# Substitutions in an antibody Fv against a DUF4177 protein

The target was a DUF4177 domain-containing protein from Cyanobacteriota.

Target sequence: MSTKYRSVVYAWKGRGWTQEIKWLRIEGEERPEWKDQLWVNFLTHMAQEKWELVSTAPLGGGEGSVYGIVAYFRQ

Starting Fv, numbered sequentially along each chain: VH: QVQLVQSGAEVKKPGASVKVSCKAFGYTFTYYLVHWVRQAPGQGLEWVGWILLANRLTNYAQKFQGRVTMTRDTSISTAYMELSRLRSDDTAVYYCARTTRKYAPMAIWGQGTMVTVSS VL: DIQMTQSPSSVSASVGDRVTIACRASESIDDLLNWYQQRPGKAPQLLIYAADTLESGVPSRFSGSGSGTDFTLTINSLQPEDFATYYCQQRYDDGFTFGGGTKLEIK

Here is the predicted structure of the unmutated complex.
Amino acid sequence: MSTKYRSVVYAWKGRGWTQEIKWLRIEGEERPEWKDQLWVNFLTHMAQEKWELVSTAPLGGGEGSVYGIVAYFRQ
Amino acid sequence: QVQLVQSGAEVKKPGASVKVSCKAFGYTFTYYLVHWVRQAPGQGLEWVGWILLANRLTNYAQKFQGRVTMTRDTSISTAYMELSRLRSDDTAVYYCARTTRKYAPMAIWGQGTMVTVSS
Amino acid sequence: DIQMTQSPSSVSASVGDRVTIACRASESIDDLLNWYQQRPGKAPQLLIYAADTLESGVPSRFSGSGSGTDFTLTINSLQPEDFATYYCQQRYDDGFTFGGGTKLEIK
Repeated sequence: MSTKYRSVVYAWKGRGWTQEIKWLRIEGEERPEWKDQLWVNFLTHMAQEKWELVSTAPLGGGEGSVYGIVAYFRQ
Repeated sequence: QVQLVQSGAEVKKPGASVKVSCKAFGYTFTYYLVHWVRQAPGQGLEWVGWILLANRLTNYAQKFQGRVTMTRDTSISTAYMELSRLRSDDTAVYYCARTTRKYAPMAIWGQGTMVTVSS
Repeated sequence: DIQMTQSPSSVSASVGDRVTIACRASESIDDLLNWYQQRPGKAPQLLIYAADTLESGVPSRFSGSGSGTDFTLTINSLQPEDFATYYCQQRYDDGFTFGGGTKLEIK
């Protein structure tokens, strides 16, 4: 079995399902074409490319703030 | 060439239901939020809700909870809004609108569907 | 729900004038605010998104500003075709509430 993994790190504006991408990186490389798009549009794109979301974790700064999310996908 | 075409005007009695359709042309249907917005005669715009076309997730304005249902049929690129237990103050033009892939705002609007509720 | 308050509800101005329309949100919405123009008998049209970014094809006499709770739409050098009602709308919290509208009358 040859499972592939991909990490995506992003920040957002807004809250809920209609939050928008502030910036997004795939495997450390910035992908500016996703700026200002809905996060759910990116998820739909990844699903169409056969990437399954495995987990997410918040990227925290001090004092409990969250600056971004790391999301792990597998194929 | 991107356009949303809505179903025709409806006249209904109080207590009935109405189902308005919004057919998409010239783009891939599944990437978008579709919003429904209404405007009573002489009044402002009122957001009714949205449906996320990829997975059917919906969010409705609190005022319409329990009376509105938004659905879609991807095989014919059509979104629907059904409003039940109609009353006279539901008389309005109902618009569908969608986001673009790049931006979240309501960039593309249907022509509107007049729904008249009268005894 | 996030409430959007527009002022004034109507304004009268002459061709060539500069007009400013205000919109206030009941809580901070960052820059997630849109402006729409609706001409009589027509569907609304997007003018500005993300508070200050003009939609493609919108004349440069339109501009938007603000972030947080206070936003403005400015029309420089009014033209006859700018007779319309203008709406702000927030898109911060899965609700997409509109302001009450500002009717711009030219004359």

All structures and outcomes described here were computed, and none was measured in an experiment.

## 1. Leucine in place of heavy Trp50

In the starting design, the first reference, heavy Trp50 of CDR-H2 lay against target loop residues Trp17 and Thr18. Introducing leucine lowered the predicted affinity.

Leucine only grazed Thr18, and contacts elsewhere disappeared, including the salt bridge from light Asp31 to target Lys13. The broad indole ring probably covered this loop better than a smaller side chain could.

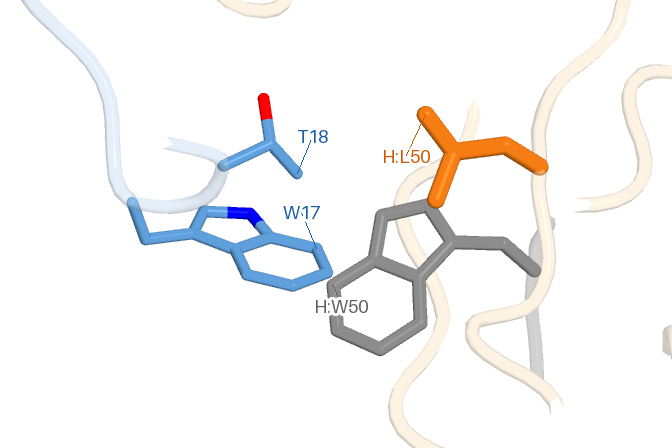
Leucine (orange) in place of heavy Trp50 (gray), with target Trp17 and Thr18 (blue). Only one of the repeated predictions is pictured each time, with dashes for its possible hydrogen bonds; some don't hold up in repeat predictions, and the text doesn't count them.

## 2. Tryptophan in place of light Asp93

Light Asp93, in CDR-L3, rested against target Arg15 and formed a salt bridge with it. Tryptophan appeared to impair predicted binding severely.

The variant could not be placed reliably on the target. Exchanging a complementary charge for a bulky neutral ring was a plausible cause.

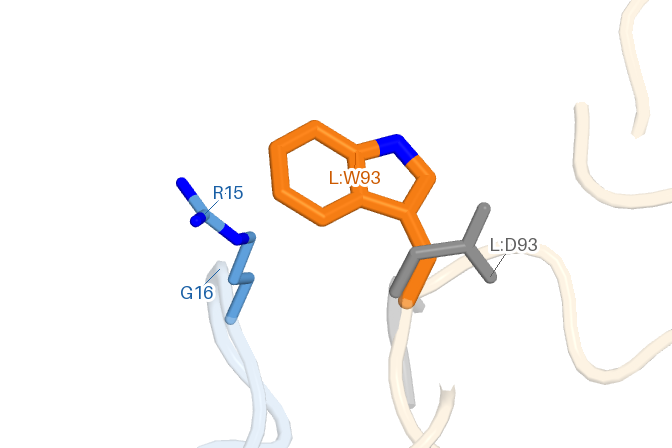
Tryptophan in place of light Asp93, with target Arg15 and Gly16.

## 3. Glycine in place of heavy Ala104

Heavy Ala104, in CDR-H3, brushed target Glu20 and Asp36. Glycine yielded a binder expected to grip about as firmly as the reference.

Glycine made only glancing contact with target Leu38, and the missing methyl group had apparently contributed little. Alanine was kept.

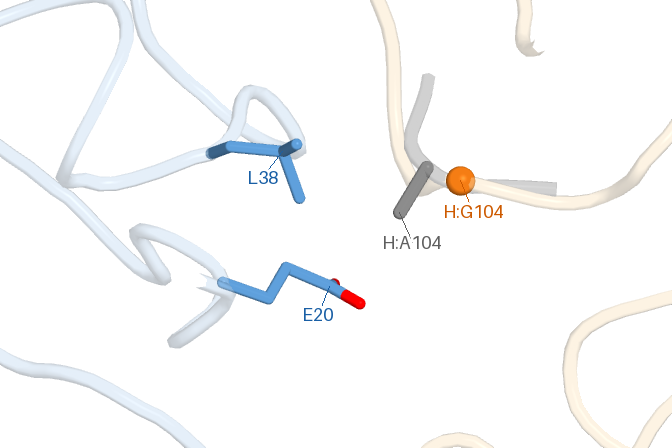
Glycine in place of heavy Ala104, with target Glu20 and Leu38.

## 4. Phenylalanine in place of heavy Tyr31

Here phenylalanine was examined in CDR-H1, where heavy Tyr31 leaned on target helix residues Thr44 and Gln48 and hydrogen-bonded to the latter. Modelled binding was essentially unaffected.

Phenylalanine met both residues without the hydrogen bond, suggesting that the ring mattered more than its hydroxyl. The reference retained tyrosine.

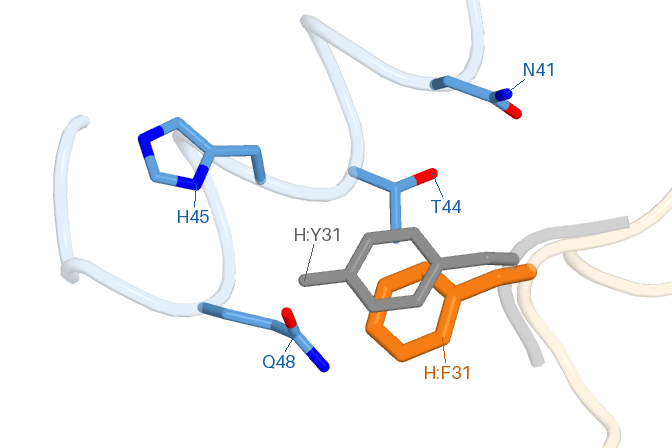
Phenylalanine in place of heavy Tyr31, with target Asn41, Thr44, His45 and Gln48.

## 5. Tyrosine in place of heavy Arg101

Heavy Arg101, in CDR-H3, lightly touched target Gln37 and Asn41. Introducing tyrosine sharply lowered the computed affinity.

No dependable bound arrangement emerged, and arginine's faint contacts did not explain so large a loss.

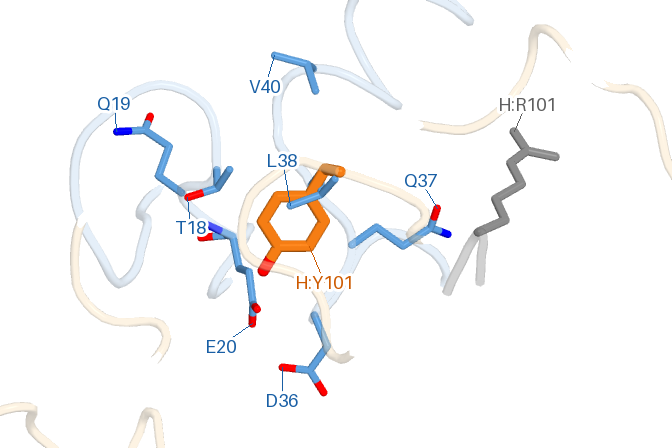
Tyrosine in place of heavy Arg101, overlaid on the reference pose, with target residues including Asp36, Gln37 and Leu38.

## 6. Serine in place of light Asp94

Light Asp94, in CDR-L3, nestled against target Gly16 and Trp17, hydrogen-bonding to the backbone of Trp17 and Thr18 and to the Thr18 side chain. Serine was predicted to impair binding.

Only the bond to the Trp17 backbone survived. A short hydroxyl side chain probably could not replace a carboxylate, which accepts several hydrogen bonds at once.

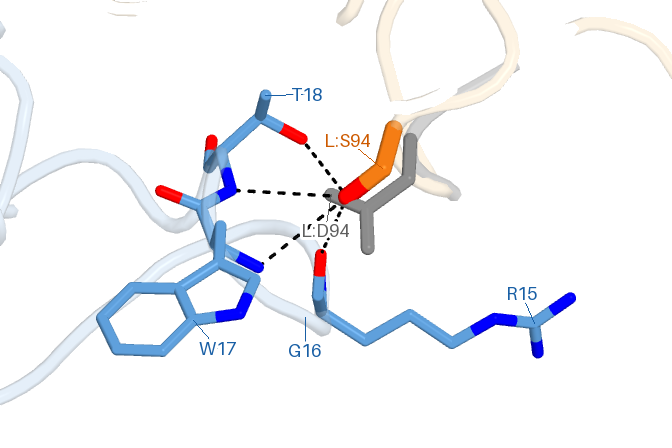
Serine in place of light Asp94, with target Arg15, Gly16, Trp17 and Thr18.

## 7. Glutamine in place of light Asp31

Light Asp31, in CDR-L1, formed a salt bridge with target Lys13. Glutamine yielded a binder predicted to grip more firmly, and this variant became the reference.

Glutamine had no lasting contact with the target, but CDR-H3 engaged more closely. Heavy Arg101 settled against target Gln37, heavy Lys102 met target Asp36, and heavy Tyr103 formed a backbone-to-backbone hydrogen bond with Asp36. Releasing the salt bridge may have let the Fv shift toward this second target loop.

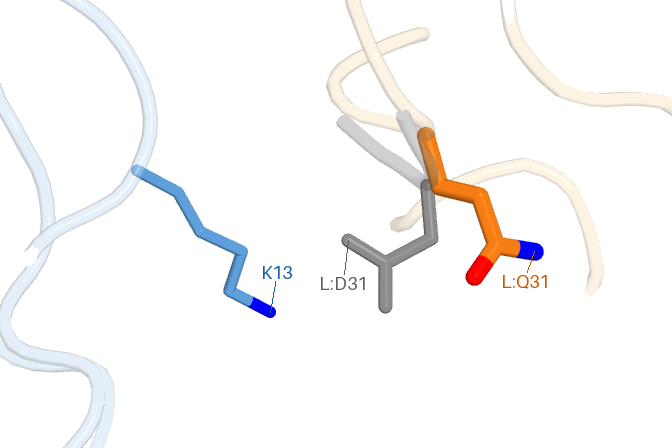
Glutamine in place of light Asp31, with target Lys13.

## 8. Tyrosine in place of heavy Ala54

Here tyrosine was examined in CDR-H2, where heavy Ala54 sat against target Thr44. Predicted binding was greatly diminished.

Tyrosine still touched Thr44, but the newly gained CDR-H3 contacts with target Asp36 and Gln37 vanished. The larger ring may have acted as a wedge against the helix.

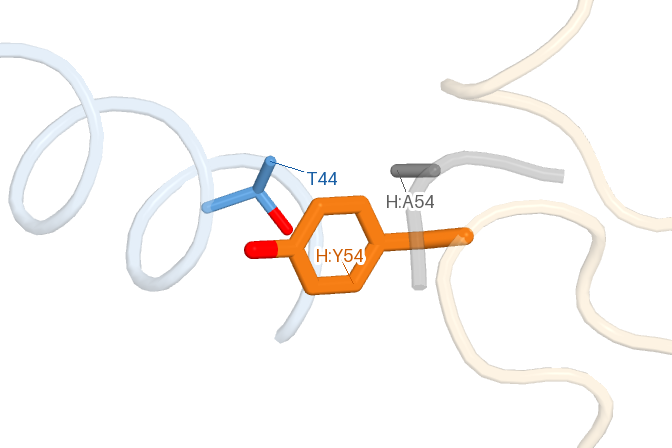
Tyrosine in place of heavy Ala54, with target Thr44.

## 9. Valine in place of light Phe96

Light Phe96, in CDR-L3, pressed against target Thr18. Introducing valine lowered the expected affinity substantially.

The variant's position on the target was uncertain. Valine was perhaps too short to support Thr18 as the aromatic ring had.

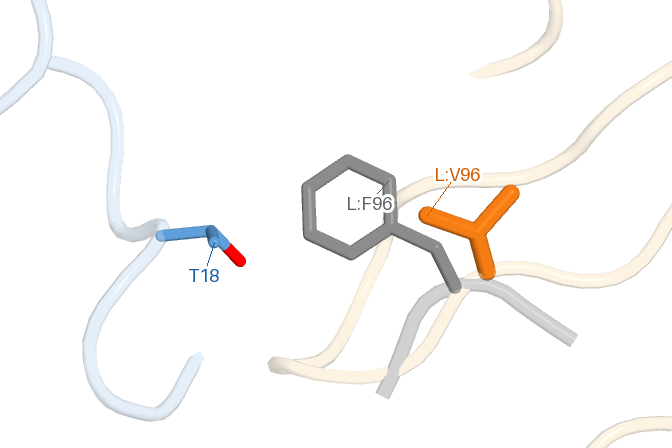
Valine in place of light Phe96, with target Thr18.

## 10. Arginine in place of light Leu32

Light Leu32, in CDR-L1, lay alongside target Lys13. Arginine appeared to impair modelled binding badly.

It traded that contact for a salt bridge with target Glu20. The new pairing probably failed to repay the lost nonpolar contact and the placement of a positive charge near Lys13.

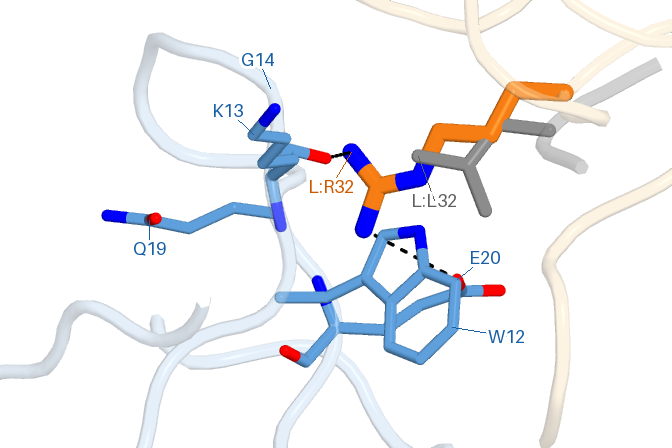
Arginine in place of light Leu32, with target residues including Lys13 and Glu20.

## 11. Histidine in place of heavy Trp50

Heavy Trp50 still covered target Trp17 and Thr18 in the reference. Histidine yielded a binder computed to grip far less firmly.

Histidine touched and hydrogen-bonded to Thr18, which heavy Leu33 now also reached, but it missed Trp17. Heavy Tyr31 and Arg101 lost their packing against target Asn41 and Gln37, respectively, and light Asp93 lost a backbone hydrogen bond to Thr18. Like leucine, histidine seemed too small to span the loop.

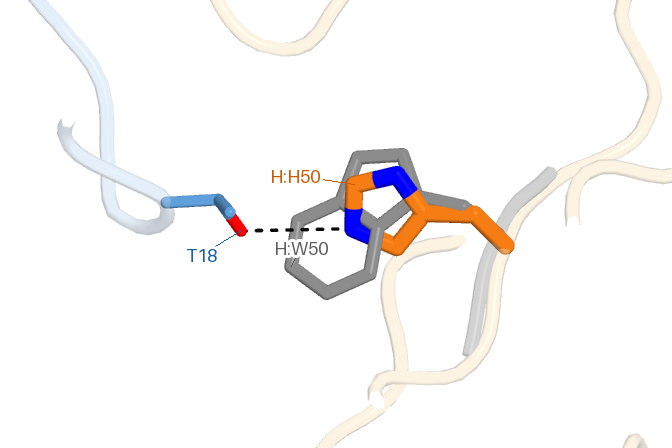
Histidine in place of heavy Trp50, with target Thr18 and the reference overlaid on the variant's pose.

## 12. Valine in place of light Leu32

Here valine was examined at light Leu32, the neighbor of target Lys13. Computed binding was steeply diminished.

The complex could not be modelled with confidence. Together with the arginine variant, this suggested that the position needed both leucine's nonpolar character and its reach.

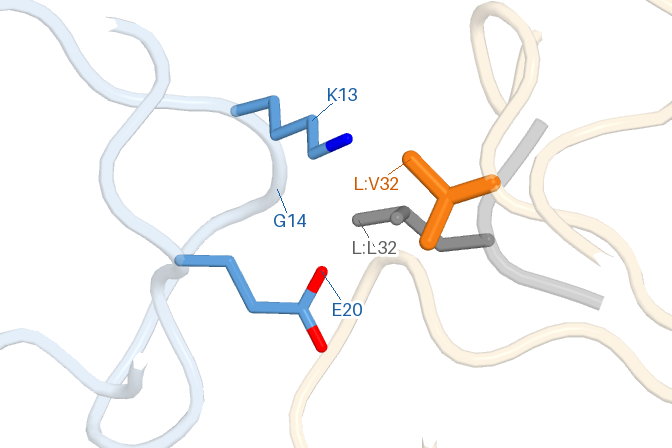
Valine in place of light Leu32, with target Lys13, Gly14 and Glu20.

## 13. Lysine in place of light Thr53

Light Thr53, in CDR-L2, had no consistent contact with the target. Introducing lysine raised the predicted affinity, and it joined light Gln31 in a new reference.

Lysine found no stable partner either, although heavy Ala104 now rested against target Leu38. The effect was presumably indirect, and the contacts did not reveal its mechanism.

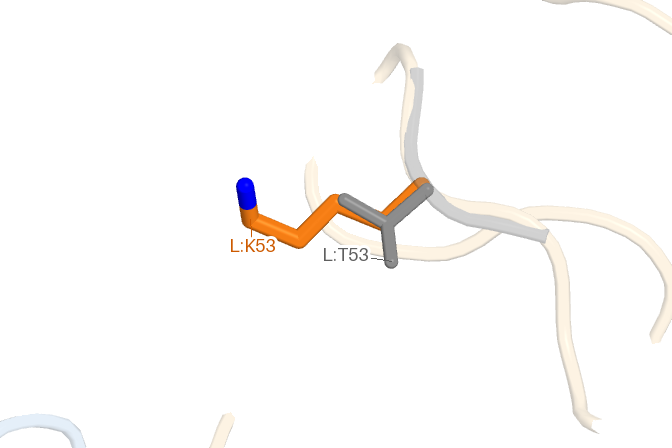
Lysine in place of light Thr53, with no target residue near enough to draw.

## 14. Phenylalanine in place of light Gly95

Light Gly95, in CDR-L3, did not engage the target steadily. Phenylalanine appeared to have little effect on predicted binding.

The ring likewise made no persistent contact, so it probably occupied free space beside the interface. Glycine stayed in the reference.

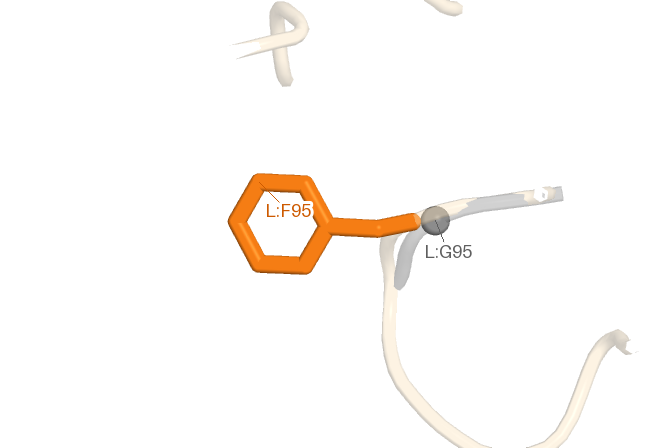
Phenylalanine in place of light Gly95, with no target residue close enough to show.

## 15. Leucine in place of light Tyr92

Light Tyr92, in CDR-L3, lay over target Gly14 and Arg15 and shared a backbone-to-backbone hydrogen bond with Arg15. Leucine yielded a binder expected to grip less firmly than the reference.

Leucine preserved the interactions with Arg15 but left Gly14, and light Asp93 lost its salt bridge to Arg15. Light Arg91 gained packing against target Glu20, evidently without making up the difference. A flat ring probably suited the exposed backbone at Gly14 better.

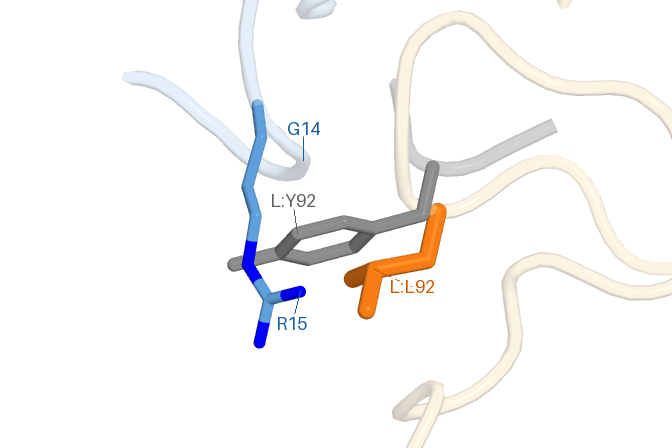
Leucine in place of light Tyr92, with target Gly14 and Arg15.

## 16. Serine in place of heavy Arg101

Here serine was examined at heavy Arg101, which skimmed target Asp36, Gln37, Leu38 and Asn41. Predicted binding was severely diminished.

As with tyrosine, no trustworthy placement was found. Since both a large and a small neutral residue fared poorly, arginine's charge or length may have mattered in ways its contacts did not show.

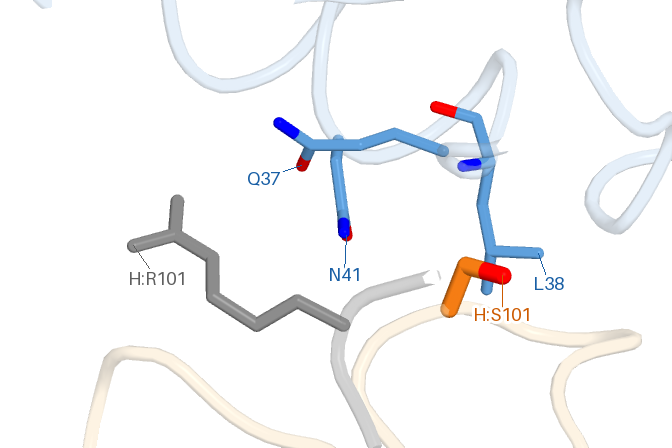
Serine in place of heavy Arg101, overlaid on the reference pose, with target Gln37, Leu38 and Asn41.

## What the predictions favored

Variant 13 was the best overall, carrying glutamine in place of light Asp31 and lysine in place of light Thr53. It was predicted to bind far better than the starting design, with moderate confidence in its modelled interface.

Final Fv: VH: QVQLVQSGAEVKKPGASVKVSCKAFGYTFTYYLVHWVRQAPGQGLEWVGWILLANRLTNYAQKFQGRVTMTRDTSISTAYMELSRLRSDDTAVYYCARTTRKYAPMAIWGQGTMVTVSS VL: DIQMTQSPSSVSASVGDRVTIACRASESIDQLLNWYQQRPGKAPQLLIYAADKLESGVPSRFSGSGSGTDFTLTINSLQPEDFATYYCQQRYDDGFTFGGGTKLEIK

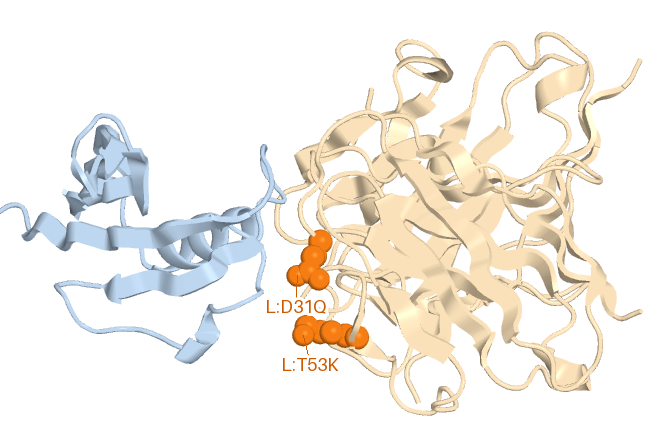
The final complex, with the target pale blue, the binder pale orange, and light Gln31 and Lys53 as orange spheres.

Against the target stretch from Lys13 to Thr18, the predictions favored large aromatic side chains at heavy Trp50, light Tyr92 and light Phe96, and a nonpolar one of sufficient reach at light Leu32. They also favored carboxylates at light Asp93, to pair with target Arg15, and light Asp94, to hydrogen-bond with the loop. Light Glu27 and Arg91, neither of them varied, added salt bridges to target Arg15 and Glu20, respectively.

Along the target's Asp36 loop and the following helix, the preferred design kept heavy Arg101, close contacts from heavy Lys102 through Ala104, a small residue at heavy position 54 and a ring at heavy position 31, where phenylalanine served about equally. At the margins, the predictions favored glutamine over aspartate at light position 31 and lysine over threonine at light position 53. They weighed against shrinking the aromatics on the Arg15 loop, removing the CDR-L3 carboxylates, replacing light Leu32 or heavy Arg101, and adding bulk beside target Thr44.